The starting design was an antibody Fv, modelled against BolA-like protein 3 from Heterotrichida.

Target sequence: MALRIFRLVRSFSIELRVIEKIKKNLDDNAKIDVVDLSGGCGAMLQIKVSSDKFKGLTVVQQHRLVNKCIEGEDLHGFRLETSSLS

Starting design: VH: QVQLVQSGGEVKKPGASVKVSCKASGYTFTVGSMSWVRQAPGQGLEWMGWIMLRSGKTNYEQKFQGRVTMTTDTSTGTAYMELRSLTSDDTAVYYCARYNPNYGAPNGAPGMSVWGQGTTVTVSS VL: DIQLTQSPDSLAVSLGERATINCKSSQSFYNEKAKIDVFAWYQQKPGQPPKLLIYWADELASGVPDRFSGSGSGTDFTLTISSLQAEDVAVYYCQQFYKGRTTFGGGTKVDIK

Numbering is sequential along each chain; binder residues are marked VH or VL, and all others belong to the target. VH surrounded the loop from Gly72 to His76, with VH Ser33 and VH Trp50 hydrogen-bonded to His76. VL covered Val35 through Gly39 and reached Met44 and Arg79. All structures and binding effects here are computed estimates that only experiments could confirm.

Each round was compared with the template, the best design so far, which was initially the starting design.

## Round 1

The substitutions were VH Ser33Thr, VH Gly108Ala and VL Lys99Tyr. The serine had bonded to His76, the glycine had grazed Phe78 and Arg79, and the lysine had lain against Gly39, sharing a backbone hydrogen bond with Ser38. The set was predicted to be neutral, and the template stayed. Threonine, which also has a hydroxyl, kept the His76 bond. Alanine met Phe78 while tyrosine lost the Ser38 bond, perhaps an even trade.

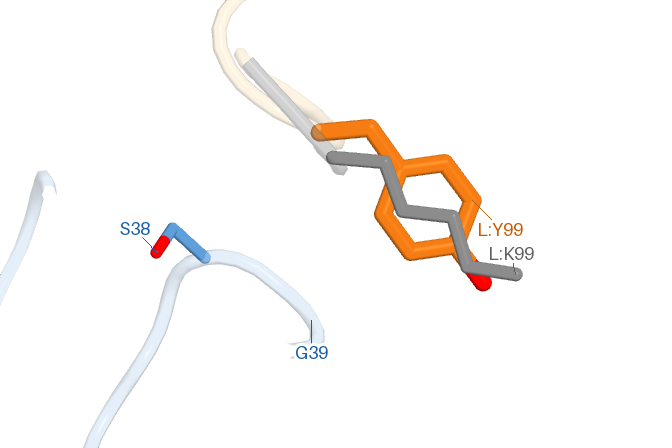
VL Lys99Tyr beside Ser38 and Gly39, with the old side chain gray, the new one orange and target residues blue. Dashes in these pictures mark polar contacts in a single prediction; the text goes by what most predictions agree on, which may be fewer bonds.

## Round 2

VH Ser33Leu removed a hydrogen-bond partner of His76, and VH Tyr103Phe altered a ring resting on Asn67. By the model, binding was about as likely as before, so neither was kept. Leucine touched Ala43 and Asp74 through His76 and formed a backbone bond with Leu75, while phenylalanine left the target. New backbone bonds to Asp74 may have offset the His76 packing lost by VH Trp50 and VH Met52.

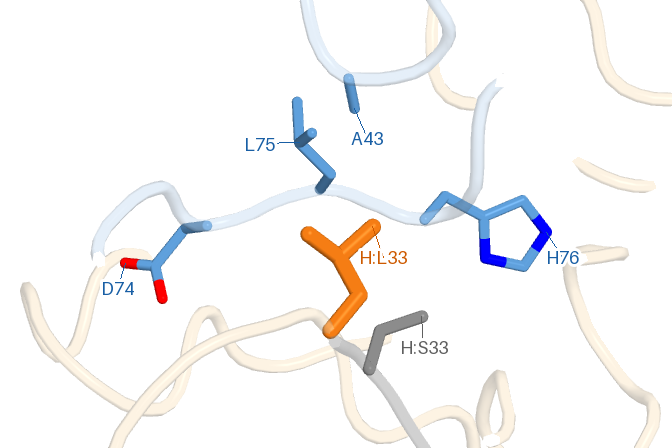
VH Ser33Leu with Ala43, Asp74, Leu75 and His76.

## Round 3

VL Val38Phe replaced a side chain touching Leu37 and Met44, and VL Tyr98Val replaced one covering Gly39. The predicted effect was negative, and both were discarded. Phenylalanine retained only Met44, valine merely brushed Ser38, and neighbouring contacts with Leu37, Gln46 and His76 disappeared. The added ring may have crowded a snug site, or the short valine may have left the glycine loop uncovered.

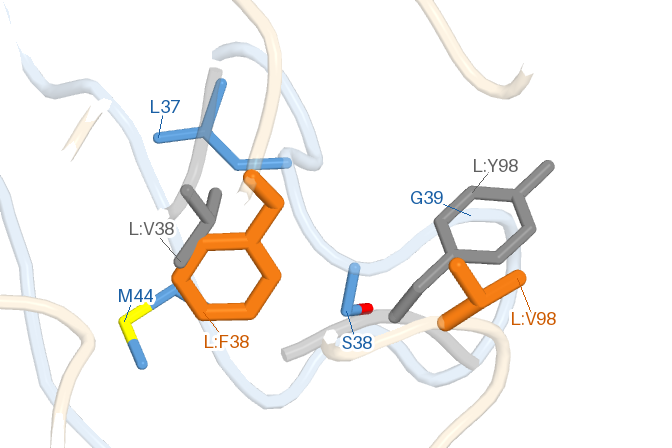
VL Val38Phe and VL Tyr98Val with Leu37, Ser38, Gly39 and Met44.

## Round 4

This round combined VH Arg54His, VH Tyr99Ile and VH Pro110Leu. The arginine had bonded to the Gly72 backbone, the tyrosine had touched Met44 and His76, and the proline had touched Met44. Predicted binding was essentially unchanged, as was the template. Histidine stayed against Gly72 without the bond, isoleucine only skimmed His76, and leucine made no lasting contact. The lost interactions were apparently dispensable.

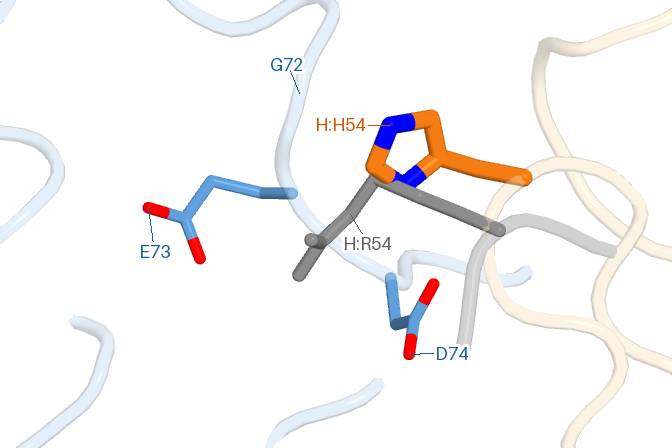
VH Arg54His near Gly72, Glu73 and Asp74.

## Round 5

VH Tyr99His changed the ring against Met44 and His76, while VL Lys99Arg changed the residue beside Ser38 and Gly39. The model rated the pair neutral, and it was not adopted. Histidine kept only His76. Arginine preserved the Ser38 backbone bond and added a hydrogen bond to the Gly39 backbone, which may have balanced that loss.

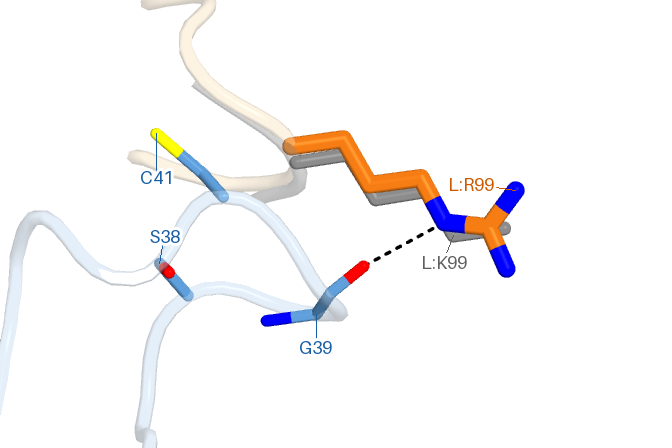
VL Lys99Arg with Ser38, Gly39 and Cys41.

## Round 6

VH Ser33Lys and VH Trp50Ala replaced the hydrogen-bond partners of His76. With them came VL Asn31Asp, where asparagine had bonded to the Asp36 backbone and touched Leu37. The variant was far less likely to bind, by the model, and was dropped. It could not be placed reliably, so its contacts are unknown. Losing the indole, crowding His76 with lysine, or bringing a negative charge near Asp36 could each have contributed.

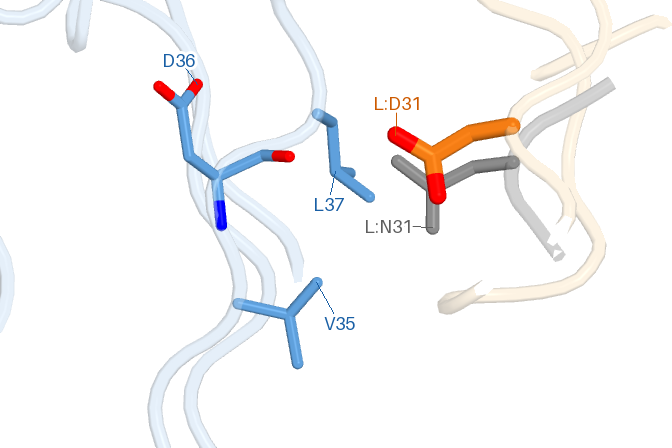
VL Asn31Asp with Val35, Asp36 and Leu37.

## Round 7

VH Arg54Trp and VL Asn31Ser replaced residues bonded to the backbones of Gly72 and Asp36, respectively. The predicted effect was negligible, leaving the template in place. Tryptophan, also a hydrogen-bond donor, kept the Gly72 bond, whereas serine only grazed Val35 through Leu37. VL Trp56 lost Met44, but new contacts from VH Tyr99 to Gly77 and VL Tyr98 to Ser38 may have compensated.

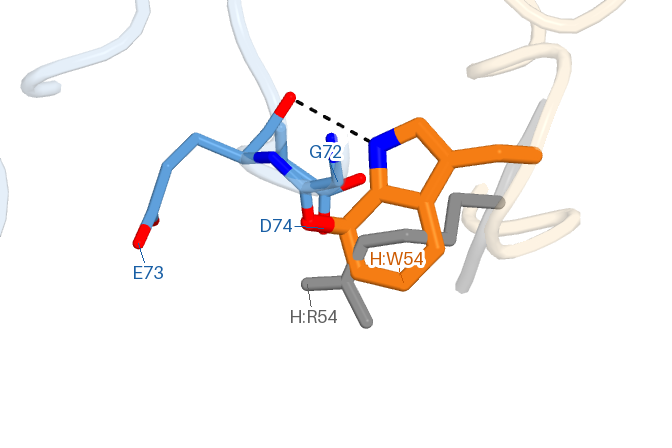
VH Arg54Trp near Gly72, Glu73 and Asp74.

## Round 8

Here the substitutions were VH Tyr99Asp, VH Asn100His and VL Ile36Phe. The tyrosine had contacted Met44 and His76, the asparagine had brushed His76, and the isoleucine had lain against Leu37 and Arg79. The result was expected to be a weaker binder and was set aside. Aspartate bonded to His76 but lost Met44, histidine made no steady contact, and phenylalanine traded Leu37 for Gln46. A charge beside a partly nonpolar surface, or poorer coverage of Leu37, may have been the cost.

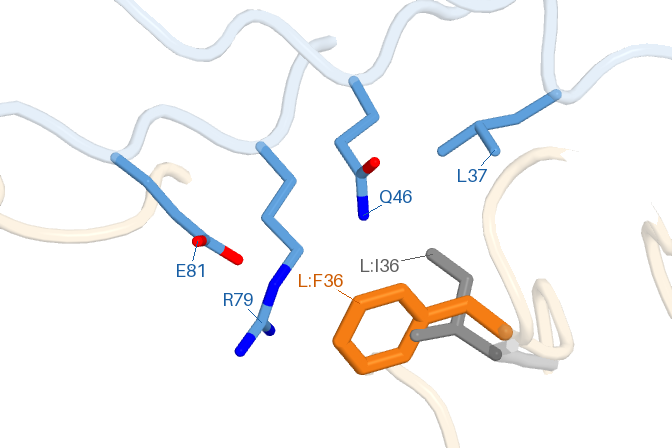
VL Ile36Phe with Leu37, Gln46, Arg79 and Glu81.

## Round 9

VH Tyr99Phe and VH Tyr103Phe removed hydroxyls from the rings on Met44 and His76 and on Asn67, respectively. VH Gly104Gln added a side chain where glycine had skimmed Val60 and Asn67. Together they were predicted to be neutral and were not retained. VH Phe99 touched His76 and Gly77, while the other two only brushed the target, suggesting that neither hydroxyl was essential.

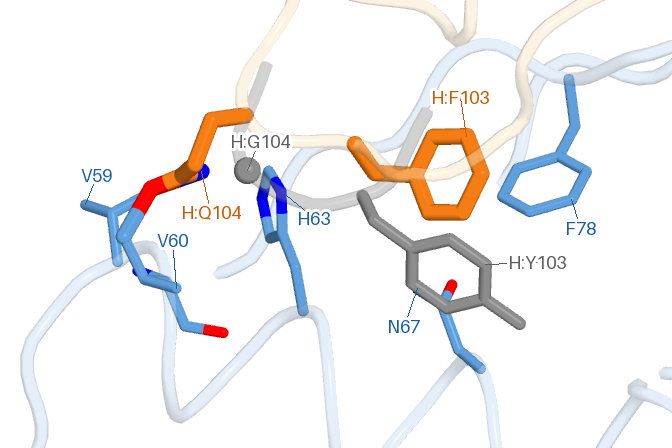
VH Tyr103Phe and VH Gly104Gln near Val60, His63 and Asn67, with the old binder laid onto the new pose.

## Round 10

VH Met52Phe changed a side chain spanning Asp74 through His76, and VL Ala34Asn changed one touching Gln46. The variant was expected to bind about as well as the template, which remained. Both kept their contacts, with phenylalanine adding Ala43 and asparagine adding Val35, although VH Ser33 stopped packing against His76. There seemed to be room for larger residues, without a clear net reward.

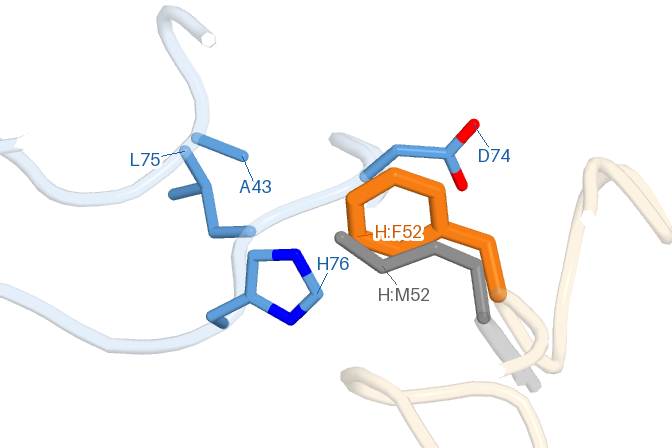
VH Met52Phe with Ala43, Asp74, Leu75 and His76.

## Round 11

VH Pro106Trp replaced a residue with no lasting target contact, and VH Asn107Ile replaced one loosely near His63 and Phe78 through Leu80. Predicted binding hardly moved, and neither was kept. Tryptophan just reached His63 and isoleucine just reached Leu80. Hydrophobic bulk probably offered little because it found no close fit.

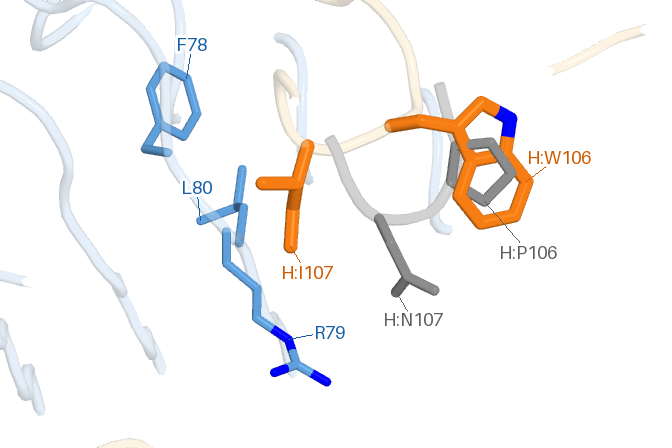
VH Asn107Ile and VH Pro106Trp near Phe78, Arg79 and Leu80, with the old binder laid onto the new pose.

## Round 12

VH Tyr103Leu was combined with VL Asn31Tyr and VL Val38Leu. The old residues had contacted, in turn, Asn67, Asp36 and Leu37, and Leu37 and Met44. This combination was predicted to be deleterious and was discarded. VH Leu103 kept Asn67, VL Tyr31 bonded to the Leu37 backbone instead of Asp36, and VL Leu38 lost Met44. VL Trp56 also lost Met44, and the salt bridge from VL Glu59 to Arg79 broke. As in round 3, enlarging VL Val38 may have disturbed its neighbours, though it was never changed alone.

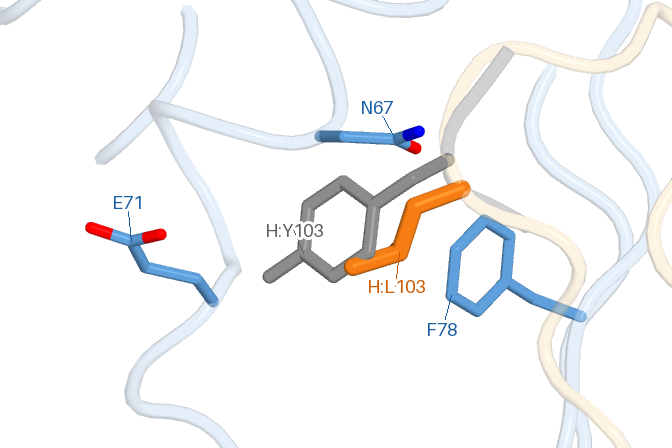
VH Tyr103Leu with Asn67, Glu71 and Phe78.

## Round 13

VH Val31Pro, VH Asn107Ser and VL Gly100Ala all altered marginal contacts: the valine with Glu71, the asparagine with His63 and Phe78 through Leu80, and the glycine with Ser38 and Cys41. The model found no appreciable change in binding, so the template stood. Alanine settled against Cys41, but proline and serine remained peripheral, which may explain the indifference.

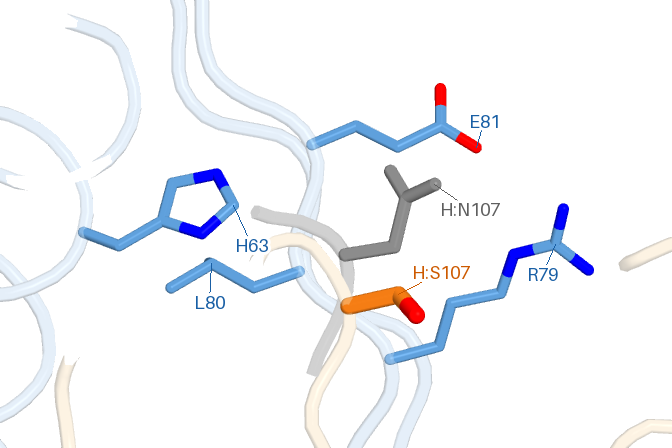
VH Asn107Ser with His63, Arg79, Leu80 and Glu81.

## Round 14

VH Asn107Leu again changed the loose contact around Arg79, and VH Pro110Leu replaced the proline on Met44. The predicted effect was neutral, and both were left behind. VH Leu107 stayed marginal, while VH Leu110 touched Met44 and Gly77. Since VL Trp56 lost Met44, the packing seemed to have been redistributed more than extended.

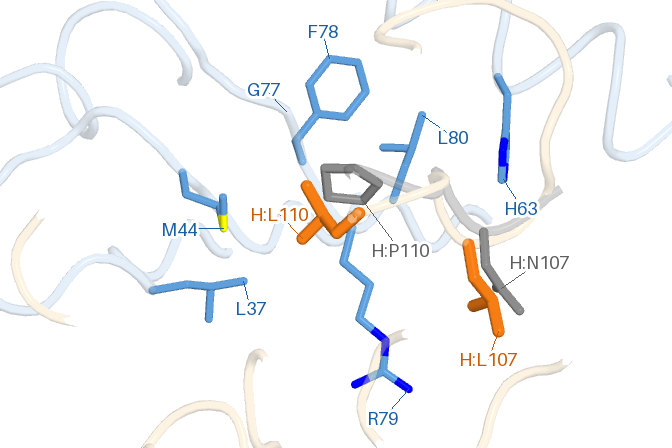
VH Asn107Leu and VH Pro110Leu with Met44, His63 and Gly77 through Leu80.

## Round 15

VH Ser33Gln and VH Ser55Lys lengthened the serines bonded to His76 and Asp74, respectively, and VL Tyr98Arg replaced the ring on Gly39. By the model, this variant was less likely to bind, and it was dropped. Glutamine kept the His76 bond, but VH Trp50 lost its packing there. Lysine touched Asp74 without a hydrogen bond or salt bridge, and arginine only brushed Ser38. Uncovering Gly39, as in round 3, was one plausible cause.

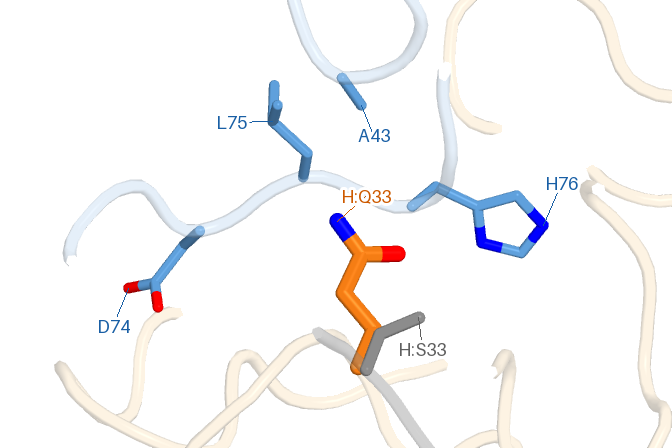
VH Ser33Gln with Ala43, Asp74, Leu75 and His76.

## Round 16

The substitutions were VH Val31Arg, VH Met52Phe and VH Asn107Ser. The valine had grazed Glu71, the methionine had covered Asp74 through His76, and the asparagine had lain loosely near Arg79. The set was predicted to be beneficial and became the template. Arginine formed a salt bridge with Glu71, phenylalanine added Ala43, and serine settled against Arg79. The latter two substitutions had appeared in neutral rounds, which points toward the long, positive arginine, but a joint effect cannot be excluded.

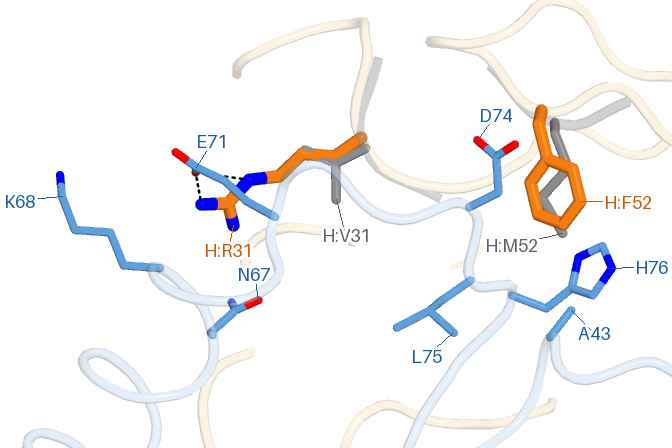
VH Met52Phe and VH Val31Arg with Ala43, Asn67, Glu71 and Asp74 through His76.

## Round 17

On the new template, VH Gly104Asp replaced a residue without steady target contact, and VH Pro110Gly replaced the proline on Met44. The predicted effect was positive, and both were carried forward. Neither new residue held a contact with the target. VH Tyr99 gained Met44, while VH Arg31 lost its salt bridge and VH Gly108 lost a backbone bond to Phe78. These contacts do not explain the gain, although swapping rigid proline for flexible glycine may have let the loop settle differently.

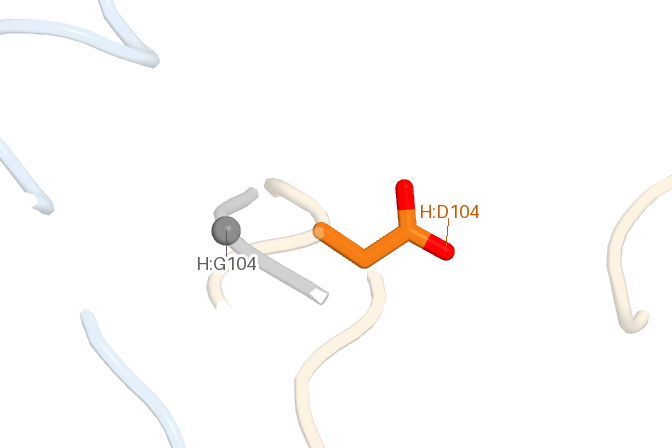
VH Gly104Asp, with the old binder laid onto the new pose and no target residue close enough to draw.

## The final design

The best design came from round 17 and carried VH Val31Arg, VH Met52Phe, VH Gly104Asp, VH Asn107Ser and VH Pro110Gly.

Final sequences: VH: QVQLVQSGGEVKKPGASVKVSCKASGYTFTRGSMSWVRQAPGQGLEWMGWIFLRSGKTNYEQKFQGRVTMTTDTSTGTAYMELRSLTSDDTAVYYCARYNPNYDAPSGAGGMSVWGQGTTVTVSS VL: DIQLTQSPDSLAVSLGERATINCKSSQSFYNEKAKIDVFAWYQQKPGQPPKLLIYWADELASGVPDRFSGSGSGTDFTLTISSLQAEDVAVYYCQQFYKGRTTFGGGTKVDIK

It was expected to be a far stronger binder than the starting design, and its interface was modelled with confidence. VH Arg31 lay against Glu71 and hydrogen-bonded to Asn67, while VH Ala109 touched Gly77 and shared a backbone bond with Phe78.

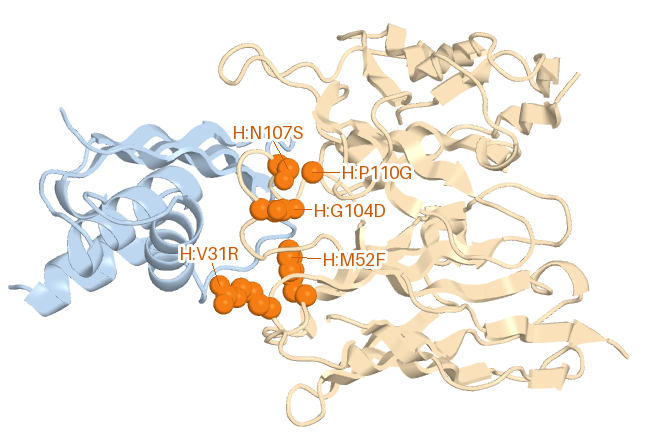
The final complex, with the target pale blue, the binder pale orange and side chains that differ from the start as orange spheres.

## What this target wants

The predictions favor surrounding His76 with aromatic side chains, as VH Trp50, VH Phe52, VH Tyr99 and VL Phe97 did, with small hydroxyl residues at VH 33 and VH 55 bonding to His76 and Asp74. Around Leu37 and Met44, they favor the existing nonpolar fit of VL Ile36, VL Val38 and VL Trp56, supported by an acidic VL Glu59 against Arg79. Tyrosine at VL 98 suits the flat surface of Gly39. The best design also had a long, basic residue at VH 31 near Asn67 and Glu71, and aspartate at VH 104 paired with glycine at VH 110.

The predictions argue against enlarging VL Val38, replacing VL Tyr98 with valine or arginine, stripping away VH Trp50, placing long polar side chains at VH 33, or putting aspartate at VH 99 or VL 31. Each warning rests on combined substitutions, so individual blame remains uncertain. Extra hydrophobic bulk at VH 106 and VH 107 brought no predicted benefit.